The target was an HD-GYP domain-containing protein from Pseudomonadota.

Target sequence: MDGSGYPRRLGEQDLGIAERVMAIADIFEALTAADRPYKAPKTLSESVKILVGMARDGHIDGQLLELFLSSGVYRQYAERFLRAAQIDEVDVAYWLRQMRCPA

Starting minibinder sequence: MSEKQKEVIKILLLIVLENLRMIREILRKYGGFDDFRKFRRKFLGPLLDVFKPVLSQDIDPAEIKKRLMKIDEKLFKKIKKYLKKVKKKKR

Here is the predicted structure of the unmutated complex.
């Protein structure tokens, strides 16, 4: 992303919420995909760590990521689509704290 | 965020993830990575256009779920139709 690169719409700056949801989904699917050439898939915990880091850096929406993790949607998806070797323990409470901590 | 918005967002996250994965699996078997980007843009762009007004509105989550399932069903039919064409070619 090139800084602000998004086209602006009329009215408020709320046109991004659906795109922010898409960003989380797109990244998580890509990180966990086993079939991409030249890229080993991440485990569930590795993927969550990367997403949390991106949220702390301001690249994705932290509140939406909190919902993604706390609601269990990430695990529902993982149980259906990830390989068993990819599905490891994820300490959601720890990662929610990491997103809230400045340092 | 309202509880209604949270429910819509959870539904959207799951539907998008599942569709991305299914498209990737089909294109891995029958196409390349460039086809994945094309299909992603083609299928998910219109989904976002439908969801933008829903996310900004106070709509009953049950009704939103019905709309999402209908859209998901249409996308699934398109993917099945595409898969049949690709199978006939060579794979």

All structures and binding changes described here were computed, not measured.

## Design 1

When Leu17Ile+Glu18Ile+Arg24Tyr was introduced into the starting binder, the first reference, the predicted complex was weaker. On the binder's first helix, Ile17 kept most of leucine's contacts, including the target's Phe28, Phe68 and Tyr77. Ile18, however, gave up a salt bridge to the target's Arg80, and Tyr24 traded one with Glu29 for a hydrogen bond to Arg36. Lost charge pairing may have contributed, and the reference was retained.

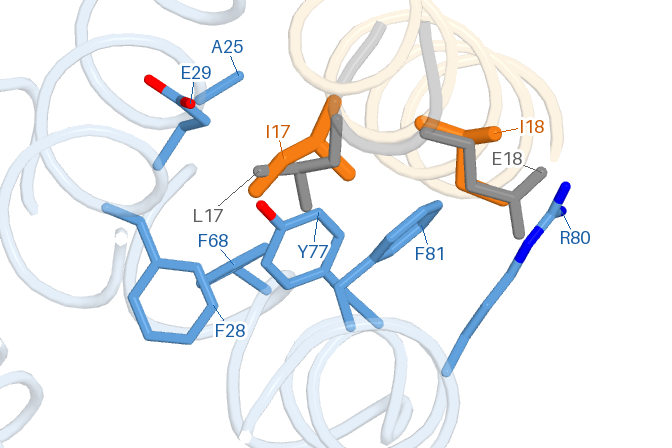
Leu17Ile and Glu18Ile near the target's Phe28, Phe68, Tyr77 and Arg80, with old side chains gray, new ones orange and target residues blue. Dashes in these pictures mark polar contacts in a single prediction; only those that persist from model to model count as bonds in the text.

## Design 2

Grafting Arg24His+Arg40Lys onto the reference left its predicted grip on the target about the same. His24 replaced arginine's salt bridge to the target's Glu29 with hydrogen bonds to Asp26 and Glu29. On the second helix, Lys40 preserved the salt bridge to the target's Asp26. The pair was not adopted.

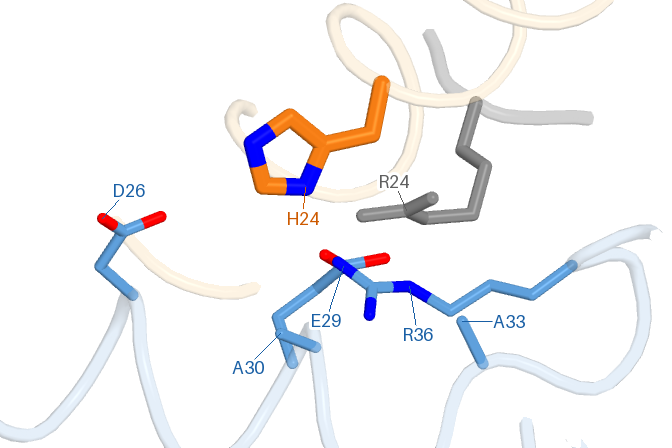
Arg24His beside the target's Asp26, Glu29 and Ala33.

## Design 3

The predicted outcome of Arg40Lys alone was improved engagement of the target. Lysine paired with the target's Asp26 as arginine had, while the binder's Leu12 and Leu47 gained contact with the target's Met22. The shorter cation may have let the helices settle better, and the comparison suggested that His24 had offset this benefit in design 2. This became the reference.

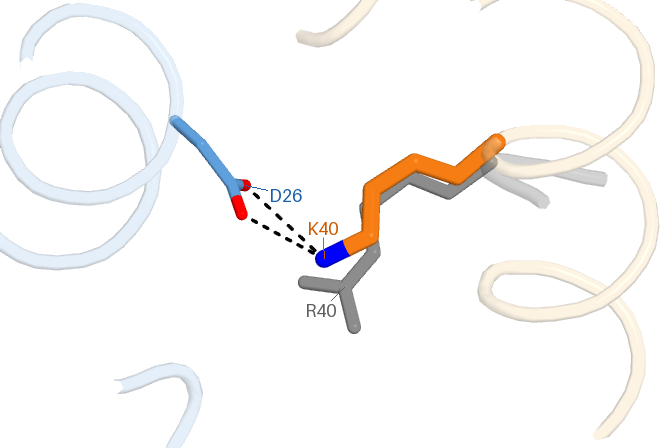
Arg40Lys beside the target's Asp26.

## Design 4

With Leu14Gln+Phe33Leu, recognition of the target was predicted to improve. Leu14 had rested against the target's Val73 and Tyr77; glutamine kept the Val73 contact and hydrogen-bonded to Gln76, plausibly suiting a partly polar edge. Phe33 had only grazed the target's Asp35 and Arg36, and leucine made no lasting contact. The mutations, whose effects could not be separated, were both carried forward.

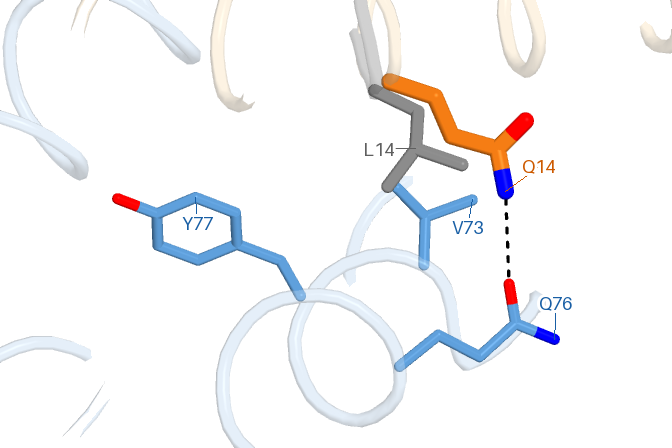
Leu14Gln near the target's Val73, Gln76 and Tyr77.

## Design 5

When Met1Phe+Leu48Asn+Lys52Gly was introduced into the reference, predicted binding declined sharply. Phe1 reached the target's Ile17 and Leu64, but the second helix lost much of its hold. Leu48 had covered the target's Ala18, Glu19 and Met22, a patch that polar asparagine scarcely reached, and Gly52 abolished the salt bridge to Glu19. Glycine may also have destabilized the helix.

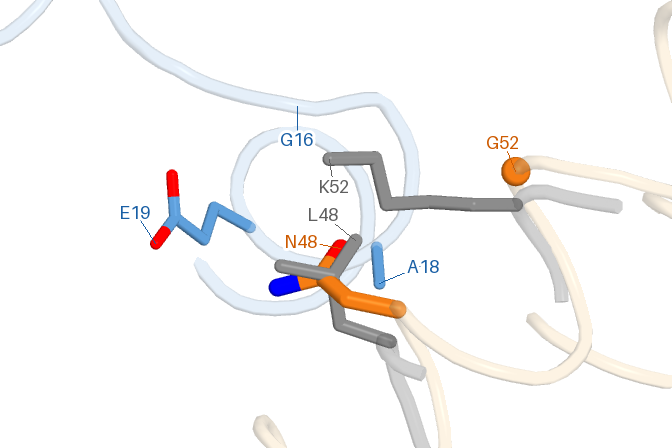
Leu48Asn and Lys52Gly near the target's Ala18 and Glu19, with the old binder laid onto the new pose.

## Design 6

The Lys52Tyr variant looked, in the model, like a worse binder than the reference. Tyrosine lay against the target's Gly11 instead of pairing with Glu19, and the binder's Leu48 lost contact with the target's Ala18. This single mutation suggested that an aromatic contact was a poor substitute for a positive charge here.

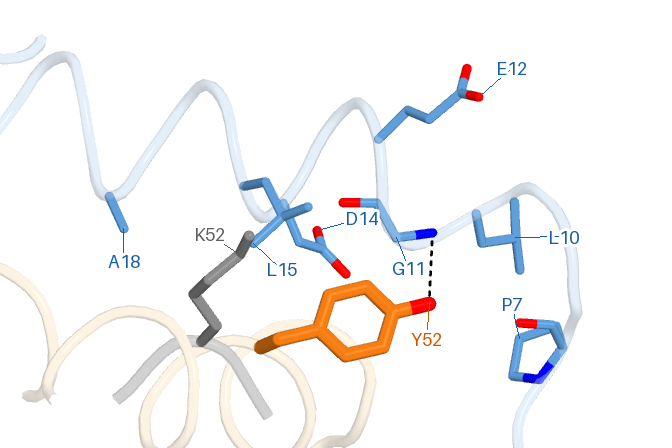
Lys52Tyr near the target's Gly11, Leu15 and Ala18.

## Design 7

When Arg24Leu+Leu55Ala was introduced, the computed complex was much weaker. Arg24 had formed salt bridges with the target's Glu29 and Asp35; leucine touched Glu29 but could not compensate its charge. The binder's Glu25 also came close to the like-charged Asp35 of the target. Meanwhile, Ala55 surrendered most of leucine's packing against the target's Ile17 and Ala18, so both electrostatic and nonpolar losses were plausible causes.

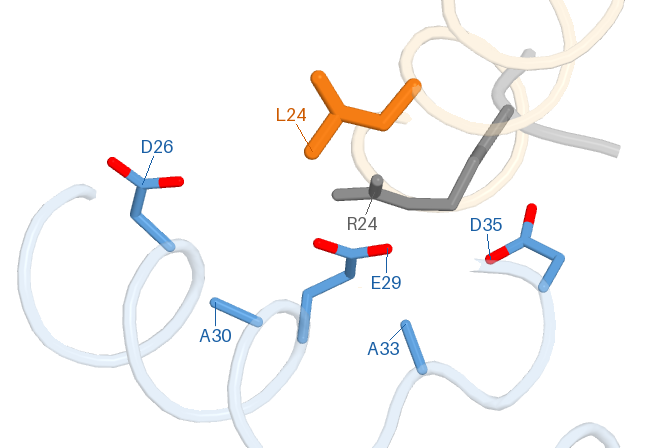
Arg24Leu near the target's Glu29, Ala33 and Asp35.

## Design 8

Grafting Arg24Ala+Lys52Asn onto the reference greatly loosened its predicted grip. Ala24 was too short to do more than brush the target's Glu29, and the binder's Glu25 again approached the target's Asp35. Asn52 exchanged the salt bridge to the target's Glu19 for a hydrogen bond to its Ala18 backbone. Neutral side chains appeared to serve these acidic sites poorly.

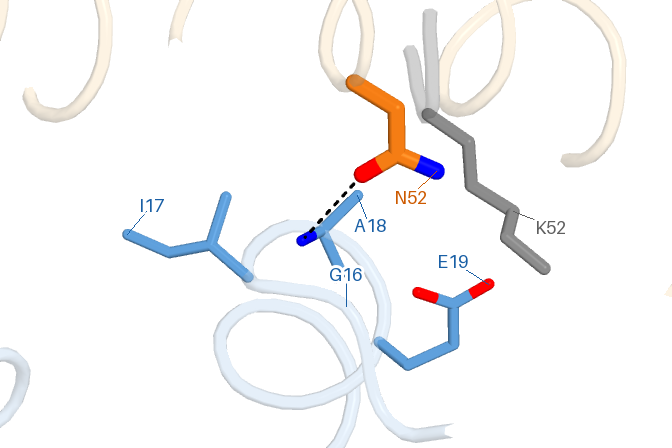
Lys52Asn beside the target's Ala18 and Glu19.

## Design 9

The predicted outcome of Leu13Phe+Lys40His+Leu48His was a large loss of engagement. Phe13 kept leucine's contacts with the target's Val21 and Phe68 and added Ile24 and Leu64. However, His40 lost the salt bridge to the target's Asp26, and His48 withdrew from its Ala18, Glu19 and Met22. These losses may have outweighed the added packing, although crowding by phenylalanine could not be excluded.

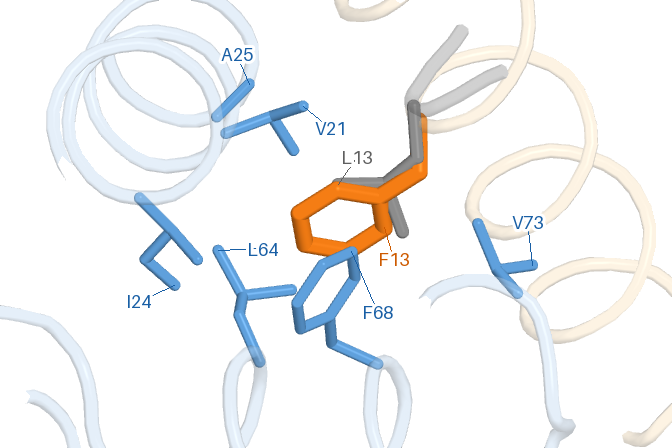
Leu13Phe among the target's Val21, Ile24, Leu64 and Phe68.

## Design 10

With Leu12Phe+Phe51Tyr+Pro53Lys, recognition of the target was expected to improve. Phe12 presented a broader nonpolar surface to the same target residues as leucine: Ala18, Val21 and Met22. Phe51 had just grazed the target's Ala18, and neither Tyr51 nor Lys53 made persistent contact. Fuller packing or removal of a helix-distorting proline could have explained the gain. All three mutations entered the reference.

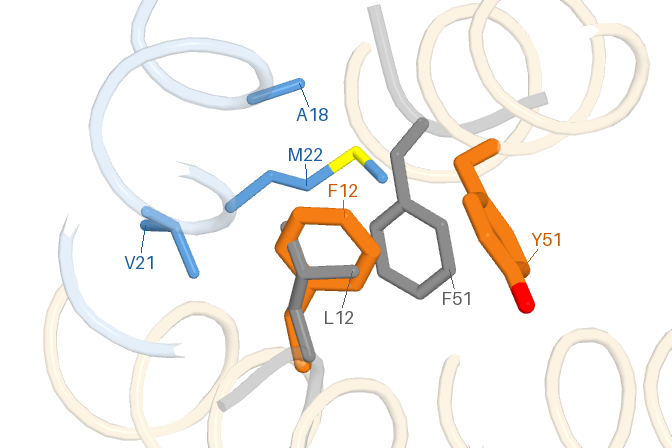
Leu12Phe and Phe51Tyr near the target's Ala18, Val21 and Met22.

## Design 11

When Arg21Phe+Phe36Tyr was introduced into the reference, modelled binding declined. Phe21 still lay against the target's Tyr77 and Phe81, but lost arginine's hydrogen bond to the Phe81 backbone. Tyr36 gained a hydrogen bond to the target's Glu29, which phenylalanine had hardly reached. Arginine's combination of a long stem and a polar tip may have fitted better than a plain ring.

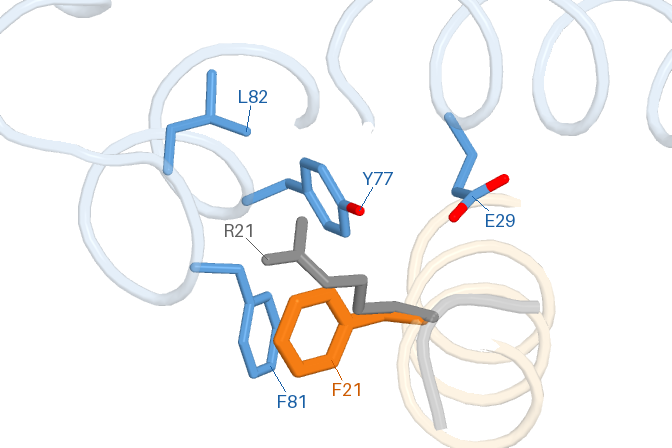
Arg21Phe near the target's Glu29, Tyr77 and Phe81.

## Design 12

The Leu13Glu+Glu18Asp+Lys40Ile variant was predicted to be a far worse binder than the reference. It could not be placed reliably on the target, so its contacts were unknown. Glu13 put a charge where leucine had met the target's Val21 and Phe68, probably at a high cost in desolvation. Asp18 shortened the partner of the target's Arg80, and Ile40 removed the charge facing its Asp26.

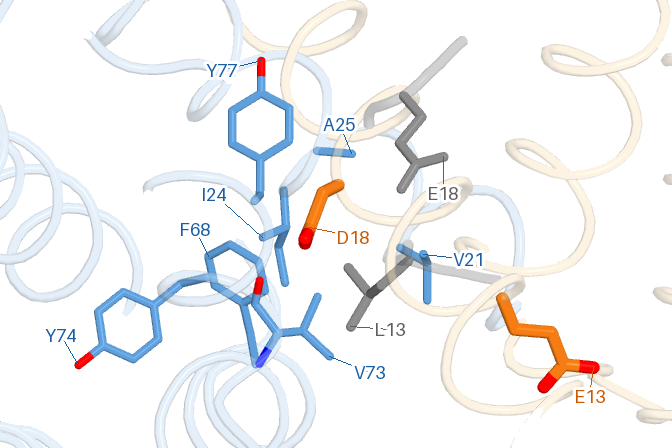
Leu13Glu and Glu18Asp near the target's Val21, Phe68 and Tyr77, with the variant laid onto the earlier design's pose.

## Design 13

When Ile9Val+Lys10Glu+Leu55Pro was introduced, the predicted complex was weaker. The smaller Val9 kept the target's Leu67 but lost Ile17 and Leu64. Glu10 touched the same target residues as lysine (Leu67, Ser71 and Val73), while Pro55 gave up a marginal contact with Ala18. Thinner packing and a proline in the second helix were both possible causes.

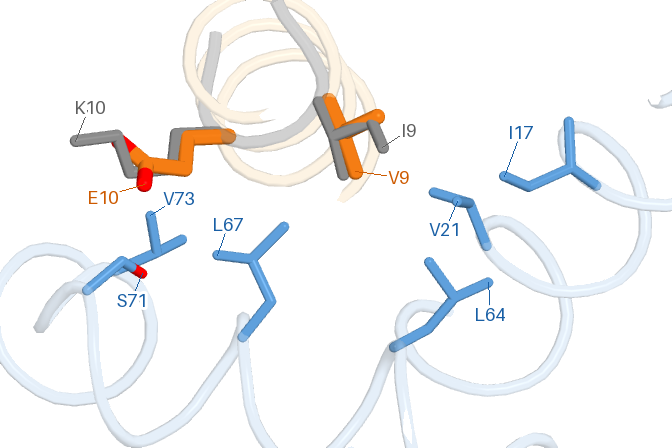
Ile9Val and Lys10Glu near the target's Ile17, Leu64, Leu67 and Ser71.

## Design 14

Grafting Val16Asp+Arg24Lys+Lys40Glu onto the reference severely loosened its modelled grip. Asp16 set a charge against the target's Met22 and lost valine's contact with Ala25. Lys24 still paired with the target's Glu29 but exchanged Asp35 for Asp26, which Glu40 no longer engaged. Adding carboxylates near a nonpolar patch and an acidic one probably mattered more than the conservative change at position 24.

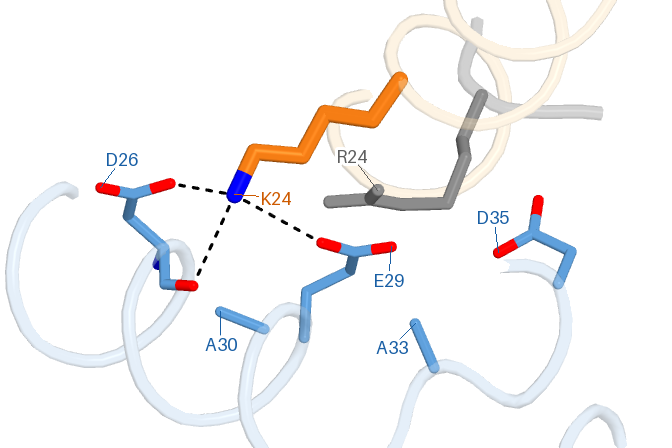
Arg24Lys among the target's Asp26, Glu29 and Asp35.

## Design 15

The computed outcome of Glu18Ser for engagement of the target was essentially no change. Serine kept contact with the target's Phe81 but lost the salt bridge to Arg80. That ion pair therefore seemed dispensable, perhaps because water competed for it, and its loss was unlikely to explain design 1 alone. The reference kept Glu18.

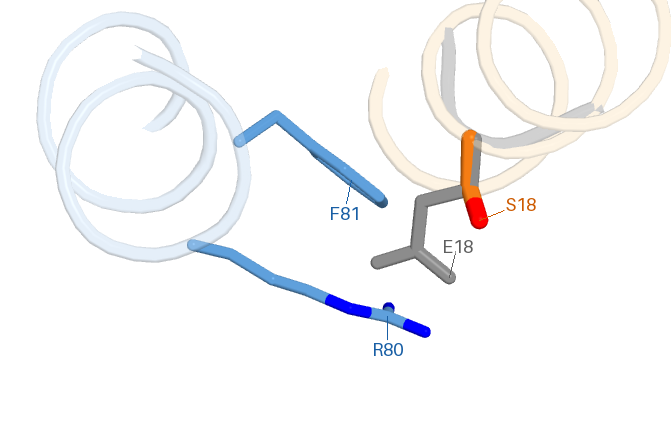
Glu18Ser beside the target's Arg80 and Phe81.

## Design 16

With Gln14Trp+Leu17Gly+Arg24Tyr, recognition was predicted to deteriorate greatly, and no dependable binding arrangement emerged. Gly17 removed the side chain that had nestled among the target's Ala25, Phe28, Phe68 and Tyr77, probably leaving a cavity. Trp14 replaced the hydrogen-bonding partner of the target's Gln76, and Tyr24 removed the charge that had paired with its Glu29 and Asp35. Any of these could have contributed.

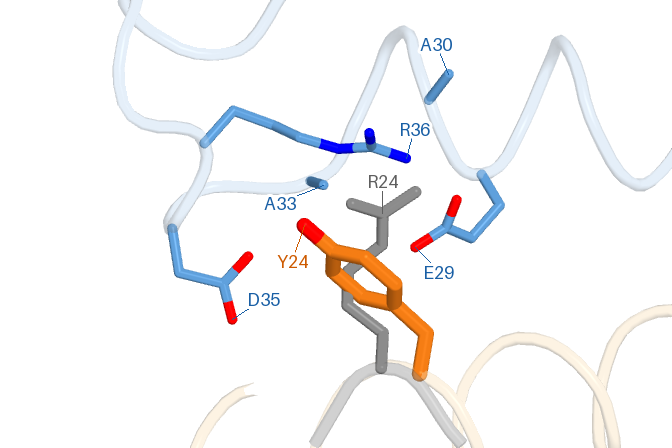
Arg24Tyr near the target's Glu29, Asp35 and Arg36.

## Design 17

When Gln5Thr+Leu27Phe was introduced into the reference, predicted binding improved. Neither original residue had held a steady contact; Thr5 only skimmed the target's Leu10, and Phe27 remained uninvolved. The binder's Leu48 regained the target's Met22, while Phe12 lost it and Gln14 lost its hydrogen bond to the target's Gln76. The contacts did not explain the gain. Both mutations were carried forward.

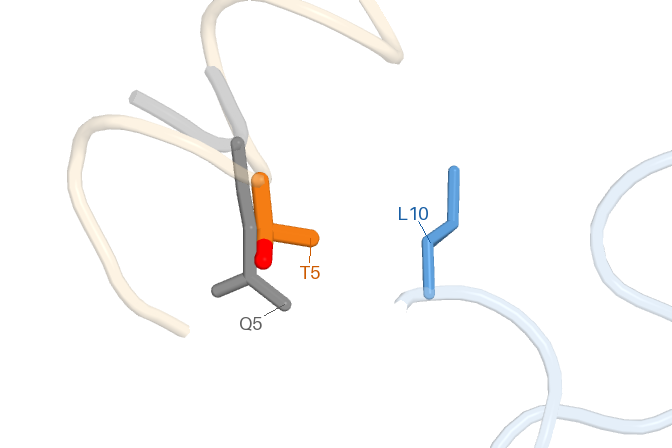
Gln5Thr near the target's Leu10.

## Design 18

The Lys6Tyr+Leu48Tyr+Tyr51Trp variant looked, by prediction, like a much worse binder than the reference. Tyr6 made fuller contact with the target's Leu67 than lysine had. Tyr48, however, lost the target's Ala18 and Glu19 and kept only Met22, with which Trp51 had less contact than the tyrosine it replaced. The larger rings may have fitted this surface poorly.

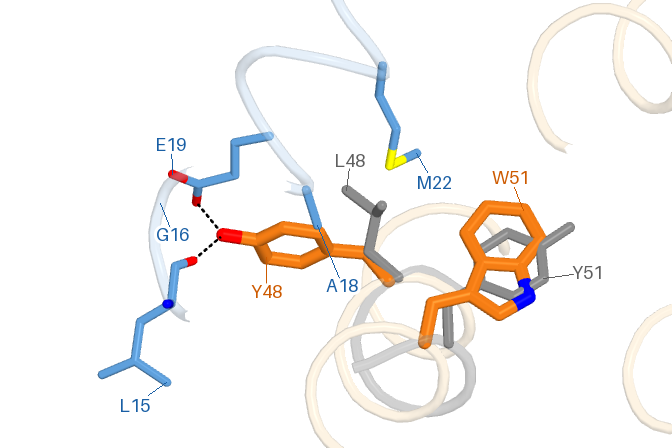
Leu48Tyr and Tyr51Trp near the target's Ala18, Glu19 and Met22.

## The final design

Design 17 was the best overall, predicted to bind far better than the start and with a confidently modelled interface. It carried Gln5Thr+Leu12Phe+Leu14Gln+Leu27Phe+Phe33Leu+Arg40Lys+Phe51Tyr+Pro53Lys.

Final sequence: MSEKTKEVIKIFLQIVLENLRMIREIFRKYGGLDDFRKFKRKFLGPLLDVYKKVLSQDIDPAEIKKRLMKIDEKLFKKIKKYLKKVKKKKR

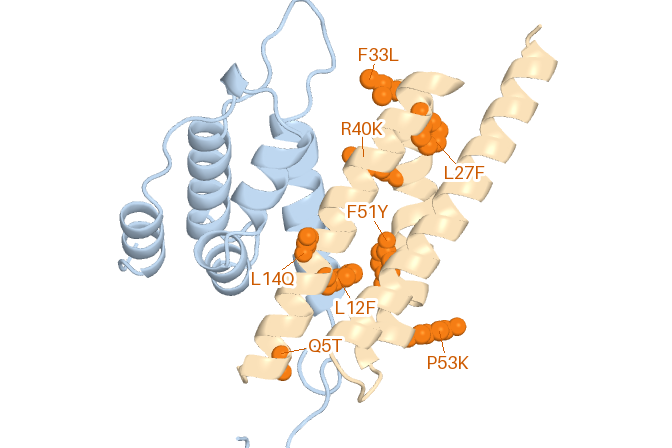
The whole final complex, with the target pale blue, the binder pale orange and side chains that differ from the start as orange spheres.

## What the predictions favored

The predictions favored a nonpolar face on the binder's first helix. Ile9 met the target's Ile17, Leu64 and Leu67; Phe12, Leu13 and Val16 covered its Ala18, Val21, Met22 and Phe68; and Leu17 and Leu20 surrounded its Ala25. On the second helix, the binder's Leu44, Leu48 and Tyr51 enclosed the target's Met22. Every design replacing Leu48 fared far worse, although each carried other mutations.

Around this core, positive side chains were favored opposite the target's acids: Lys52 for Glu19, Lys40 for Asp26, and Arg24 for Glu29 and Asp35. Single mutations supported lysine over arginine at binder position 40 and over tyrosine at 52. The binder's Arg21 combined polar bonds with packing against the target's Tyr77 and Phe81, whereas Glu18 could give way to serine.

The changes to avoid, inferred mostly from combined mutations, were acids at binder positions 13, 16 and 40, smaller side chains at 9 and 17, polar or bulky ones at 48, and loss of positive charge at 21, 24, 40 or 52.